# Designing a minibinder against a PemK/MazF family toxin

The target is a type II toxin-antitoxin system PemK/MazF family toxin from Spirochaetales.

Target sequence: MPKKQTFLSDAEKTPSGAKKRHLRIIITDPDNDQNQVIVSVTTLRYPSQDKSCVLLPGEHPFIKEKSIVDFKRTTVMSYIQIFNGIQKGLLIRKEDISDELLKRIQKAATKSKYISDEIKSMFVYF

Starting binder: SLEEKEEAQRGRLAELEAAGPKDFPAVAQRVNKVLKRDFKKDPAVRGEFSRKLIALIDKQLAQ

The two are predicted to dock like this:
Amino acid sequence: MPKKQTFLSDAEKTPSGAKKRHLRIIITDPDNDQNQVIVSVTTLRYPSQDKSCVLLPGEHPFIKEKSIVDFKRTTVMSYIQIFNGIQKGLLIRKEDISDELLKRIQKAATKSKYISDEIKSMFVYF
Amino acid sequence: SLEEKEEAQRGRLAELEAAGPKDFPAVAQRVNKVLKRDFKKDPAVRGEFSRKLIALIDKQLAQ
């Protein structure tokens, strides 16, 4: 999927035992191996959470509460992995983010201490 | 030879473009697997086929 596009993750077990899907956002173009950097959104509930990129209700239809980009959950996925996940119903496509929101997330990702230098090397594909 | 691998990959991309929705994921997976296998040492060629694969995936997702 192109950058700015979003999807809900596969359901993941929370500490309470309930399964939850998170909004994932594609923040790079694909590299030569069709890999893209994917960030995750989570609700802001605790003062200890990283508030370097705060998202407010209305910035995306899925964001109903004040949220953050949780850079600790940043990962790399290939173009075909995302496509297969969508085709199998494991990932659920959501609305694109705006260009302005994408740039805000990219700027915060560049400064984040939670993203490895290996993943940051892919930021040439912003 | 590289020429034979390129011709075979063009054939697989043509198969992918013609594939119906049921077969498209399996053919796309084969194209990607072969792309990594046969063009590992040829980054310009790998890049060209990667862009063609991505374009076909994008077209399929738009339907």

All structures and binding outcomes here were computed, not measured.

## The helix facing target Tyr79 and Phe83

The first mutant, I57T, replaced a binder isoleucine that packed against target Tyr79 and Phe83. Predicted affinity fell relative to the starting design, which remained the baseline. No reliable pose emerged, but a hydroxyl probably suited these aromatic neighbors poorly.

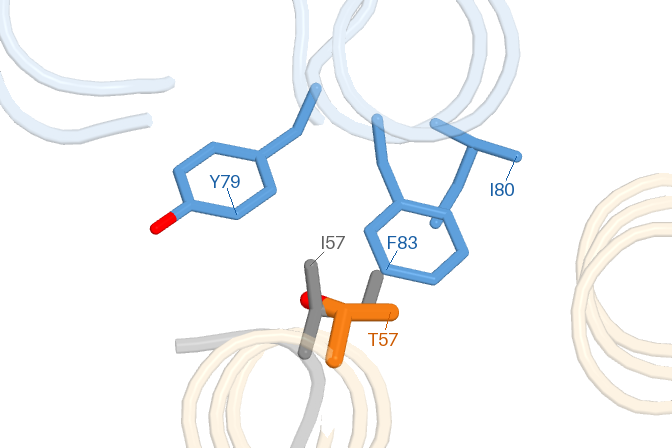
I57T near target Tyr79, Ile80 and Phe83, with the old side chain gray, the new one orange and target residues blue. These views use one predicted model apiece and draw its polar contacts as dashes; the text goes by what most predictions agree on, which may be fewer bonds.

In A28W+D58F, binder Ala28 had grazed target Ile80, while Asp58 had packed on and hydrogen-bonded to target Tyr79. Predicted affinity dropped sharply, and the pose was uncertain. Phenylalanine cannot make that hydrogen bond, though either bulky newcomer could have been responsible.

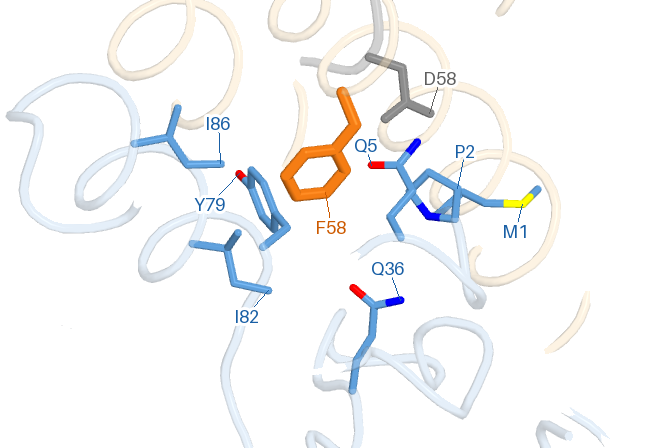
D58F with nearby target residues, including Pro2, Tyr79 and Ile82.

A28R+L61V changed the same alanine along with binder Leu61, which lay against target Phe83 and made a backbone hydrogen bond to target Arg93. The pair was computed to be strongly unfavorable. Without a dependable pose, burying a charge and shortening the leucine were both plausible causes.

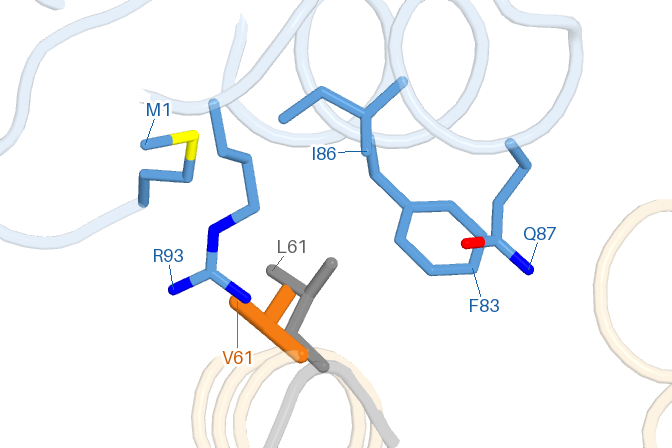
L61V laid onto the earlier design's pose, near target Phe83, Ile86 and Arg93.

A26P+I57V combined an edit at binder Ala26, which had no steady target contact, with trimming Ile57 beside target Tyr79 and Phe83. Predicted affinity rose, making this the baseline. Val57 kept both aromatic partners, and Pro26 made no steady contact. Binder Asn32 and Arg51 gained hydrogen bonds to target Gln34 and Asn32, respectively, although binder residues 58, 60 and 61 lost contacts. Valine may have fitted better, or proline may have stiffened helix 2.

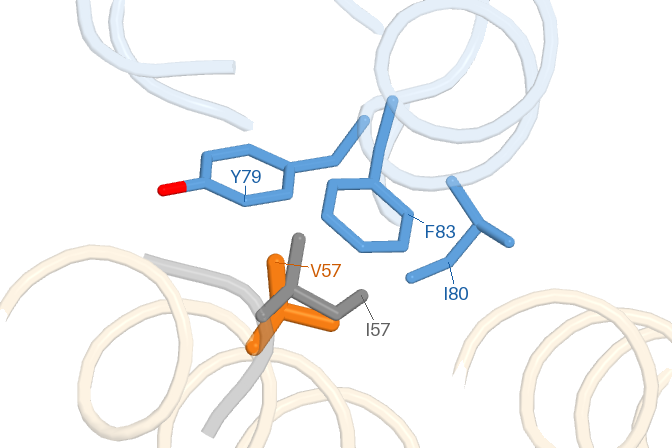
I57V beside target Tyr79, Ile80 and Phe83.

## The target's 30–34 loop and the Phe83 patch

R46K+I54V altered binder Arg46, salt-bridged to target Asp33, and Ile54, nestled against target Pro30, Gln34 and Tyr79. It was predicted to weaken binding. Lys46 scarcely reached Asp33, and Val54 retained only Tyr79, so either shortened side chain could have loosened the hold on the loop.

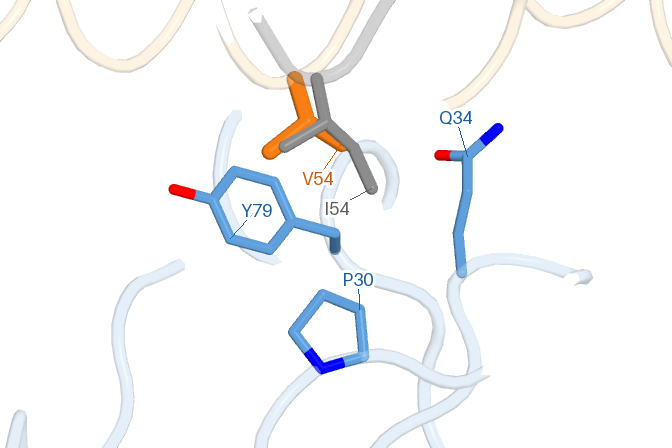
I54V with target Pro30, Gln34 and Tyr79.

P25V replaced a binder proline resting on target Phe83 and Gln87. Predicted affinity increased, and the edit joined the baseline. Val25 packed against Phe83 and Asn84, while binder Ala28 settled onto target Ile80 and binder Lys36 met target Asp33. Some contacts disappeared, including the hydrogen bond from binder Arg51, but the branched side chain seemed to seat helix 2 better.

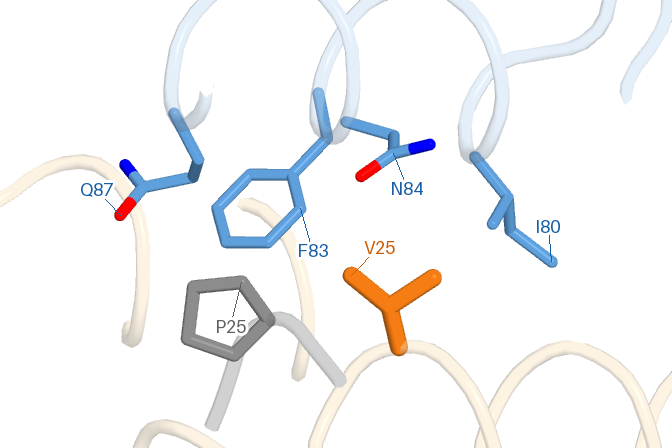
P25V among target Ile80, Phe83, Asn84 and Gln87.

L61F enlarged binder Leu61, then touching target Phe83 and Arg93. The edit was expected to reduce affinity. The ring reached target Met1, Phe83 and Ile86 but left Arg93, and may have fitted this edge less comfortably than leucine.

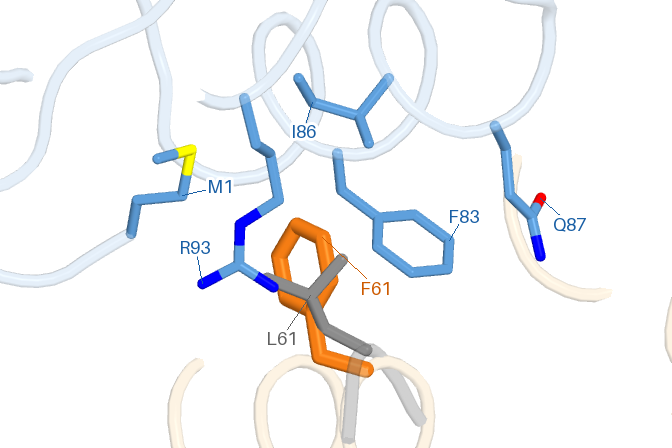
L61F near target Met1, Phe83, Ile86 and Arg93.

R46M removed the charge from the binder arginine paired with target Asp33. Predicted affinity fell steeply. Methionine still lay against Asp33 but could not form a salt bridge, suggesting that contact alone was no substitute for charge.

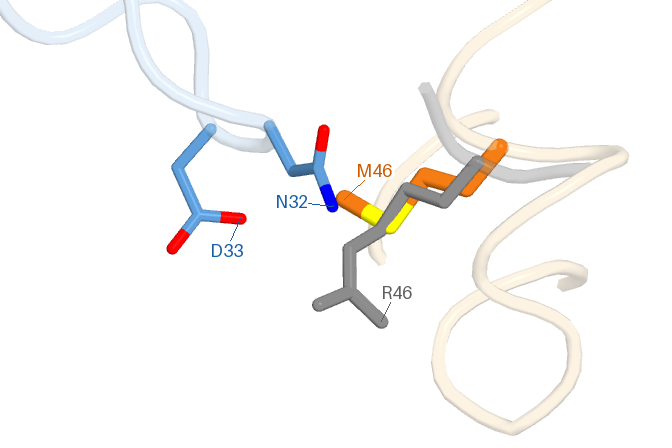
R46M beside target Asn32 and Asp33.

Q60L+L61Q swapped two binder residues that both touched target Phe83, with Leu61 also contacting target Arg93. This was predicted to weaken binding greatly, and no trustworthy pose resulted. The patch may have needed its hydrophobic partner specifically at position 61, though the edits were not separated.

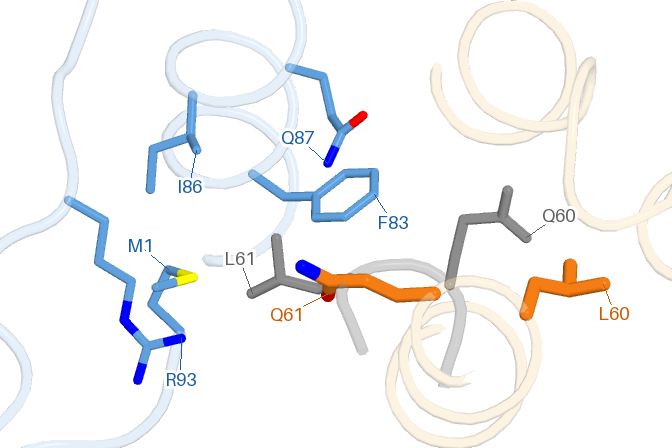
Q60L+L61Q near target Phe83, Ile86, Gln87 and Arg93.

## Around target Ile80 and Gln34

A28F enlarged the binder alanine that sat against target Ile80. The edit was computed to be favorable and was carried into the baseline. Phe28 kept the same partner, probably covering more of its hydrophobic surface. Bulk was therefore tolerated here, which cast more suspicion on D58F in the earlier A28W+D58F mutant.

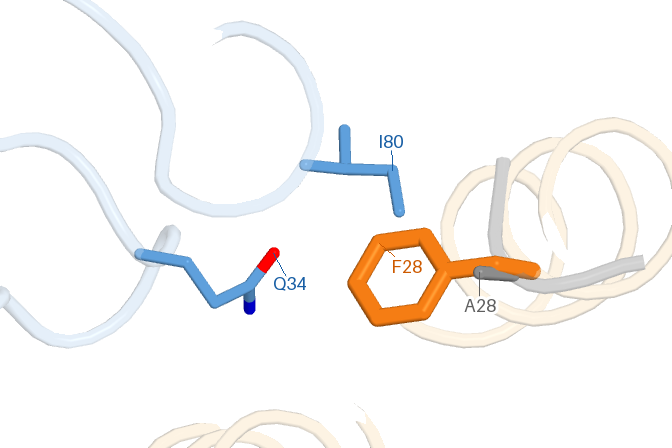
A28F with target Gln34 and Ile80.

L53Q changed a binder leucine that only brushed target Gln34. Predicted affinity decreased. Glutamine touched Gln34 just as lightly, but binder Ser50 lost its packing on target Asn32 and Gln34 and its hydrogen bond to that asparagine's backbone. Leu53 may have helped indirectly by positioning its helix.

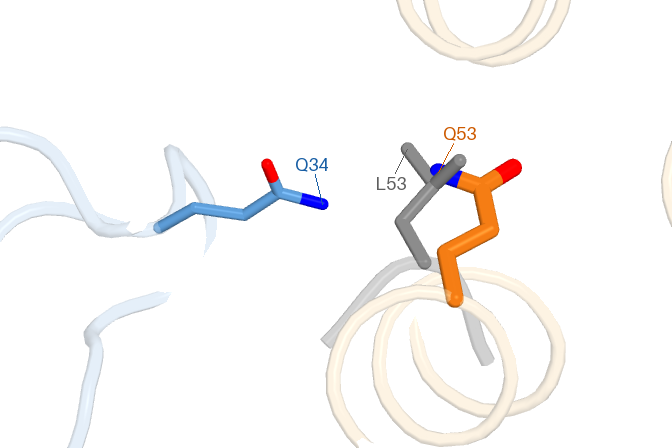
L53Q beside target Gln34.

## Target Tyr79 and the neighboring helix face

D58A removed the binder carboxylate that hydrogen-bonded to and packed on target Tyr79. A large fall in predicted affinity followed. Alanine hardly touched the tyrosine, and the binder shifted, with its Val25 leaving target Ile80, Phe83 and Asn84 for Gln87. The hydrogen bond had probably fixed the binder's orientation.

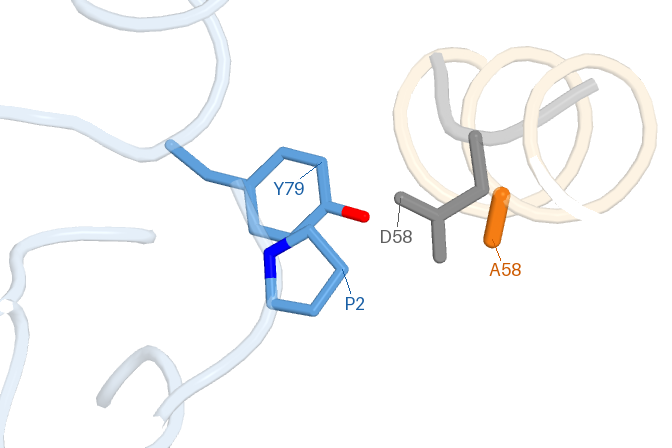
D58A with target Pro2 and Tyr79.

D58M+L61Y replaced that same aspartate together with binder Leu61, which rested on target Phe83. It was expected to reduce affinity substantially. The pose moved again: Met58 met target Pro2 instead of Tyr79, and Tyr61 only skimmed target Phe83 and Gln87. Losing the hydrogen bond could have sufficed, leaving the tyrosine edit's share unclear.

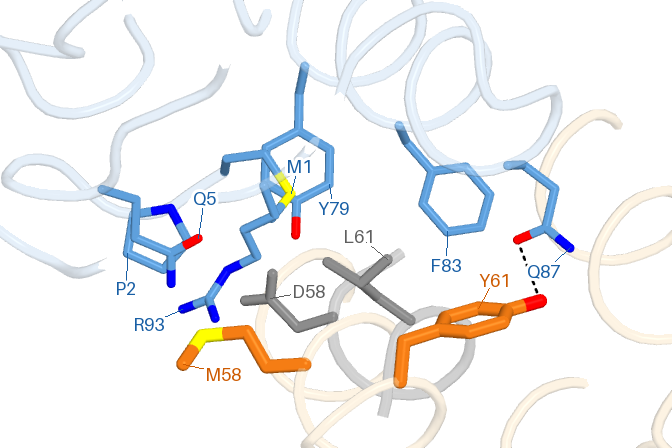
D58M+L61Y near target Pro2, Tyr79, Phe83 and Gln87.

L61F was tried again, now with binder Phe28 present and Leu61 contacting only target Phe83. This time predicted affinity fell sharply. Phe61 packed on target Ile80, Phe83 and Gln87, while binder Phe24, Val25 and Gln60 all lost Phe83. The larger ring apparently gained its contacts at their expense.

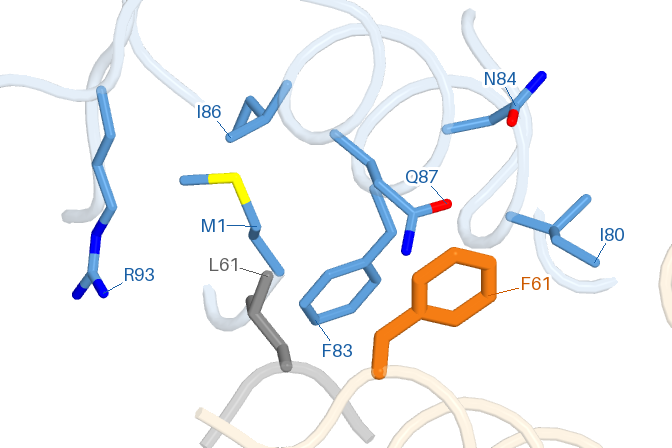
L61F among target residues including Ile80, Phe83 and Gln87.

V25S+V57I altered binder Val25, which in this baseline touched target Ile80, Phe83 and Asn84, and Val57, which touched target Tyr79 and Phe83. The combination was computed to be highly unfavorable. Ser25 hydrogen-bonded to Asn84 but gave up its hydrophobic packing, while Ile57 added Ile80. Either lost packing or crowding could have been the cause.

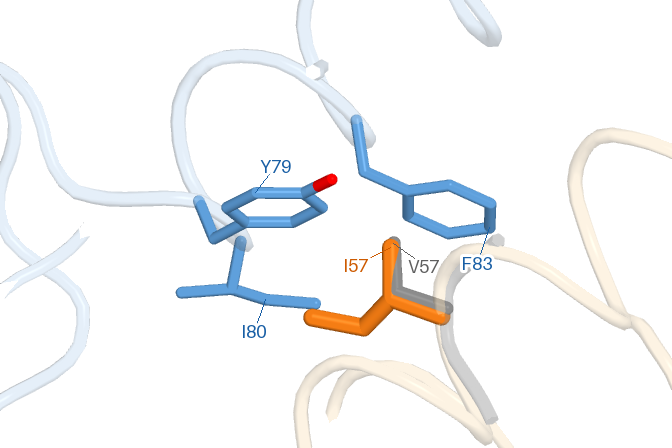
V57I with target Tyr79, Ile80 and Phe83.

## Target Asp33 and the aromatic pair

R46N put a short, neutral amide in place of the binder arginine salt-bridged to target Asp33. Predicted affinity decreased markedly, and the binder could not be placed with confidence. Together with the lysine and methionine mutants, this suggested that the site needed both reach and positive charge.

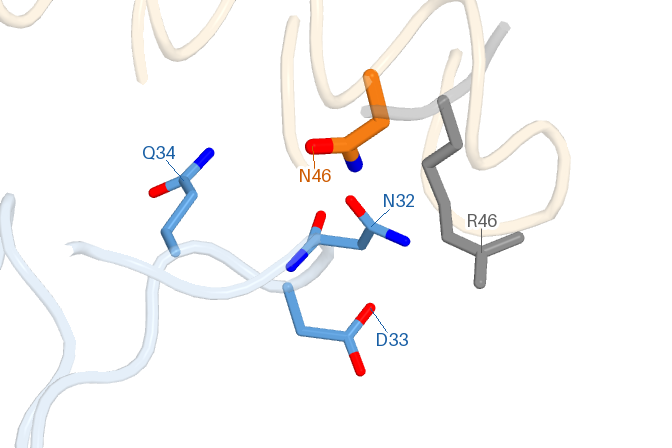
R46N near target Asn32, Asp33 and Gln34.

V57I alone restored the original isoleucine where binder Val57 met target Tyr79 and Phe83. It was predicted to weaken binding considerably. Ile57 kept both partners, but binder Val25 lost target Ile80 and Asn84, and binder Lys36 lost target Asp33. One extra methylene apparently displaced helix 2, supporting a role for valine in the earlier A26P+I57V gain.

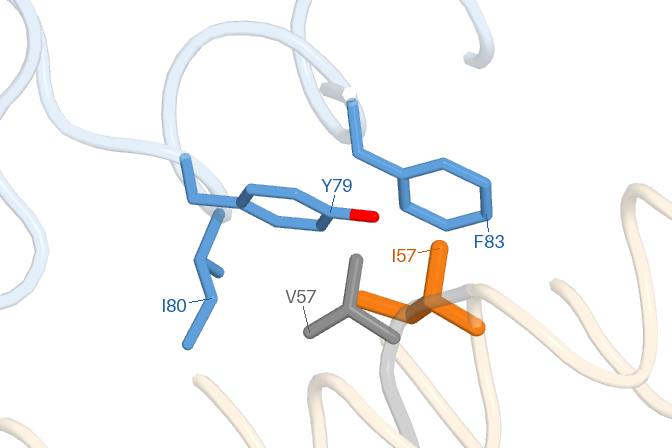
V57I alongside target Tyr79, Ile80 and Phe83.

## What the target wants from a binder

The best design carried P25V+A26P+A28F+I57V. Its modelled interface was confident, and its predicted affinity was far above that of the start.

Best design: SLEEKEEAQRGRLAELEAAGPKDFVPVFQRVNKVLKRDFKKDPAVRGEFSRKLIALVDKQLAQ

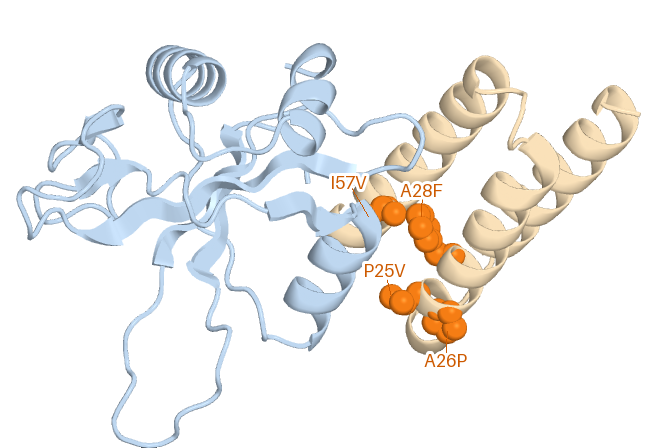
The whole final complex, with the target pale blue, the binder pale orange and side chains that differ from the start as orange spheres.

The predictions favored closely fitted hydrophobic side chains over target Tyr79, Ile80 and Phe83: valine at binder positions 25 and 57, phenylalanine at 28 and leucine at 61. Binder Phe24 and Gln60 also covered this patch, and Ile54 linked it to the target's loop, though none of these three was changed alone. Pro26 was likewise never isolated.

Two polar anchors were favored on either side: binder Arg46 paired with target Asp33, and binder Asp58 hydrogen-bonded to target Tyr79. Binder Ser50, Asn32 and Lys36 added contacts to the target's loop, with Leu53 apparently supporting Ser50.

The predictions argued against replacing either anchor, putting polar side chains at binder position 53 or 57, or adding bulk at 57 or 61. They favored side chains sized to let both binder helices rest on the target together.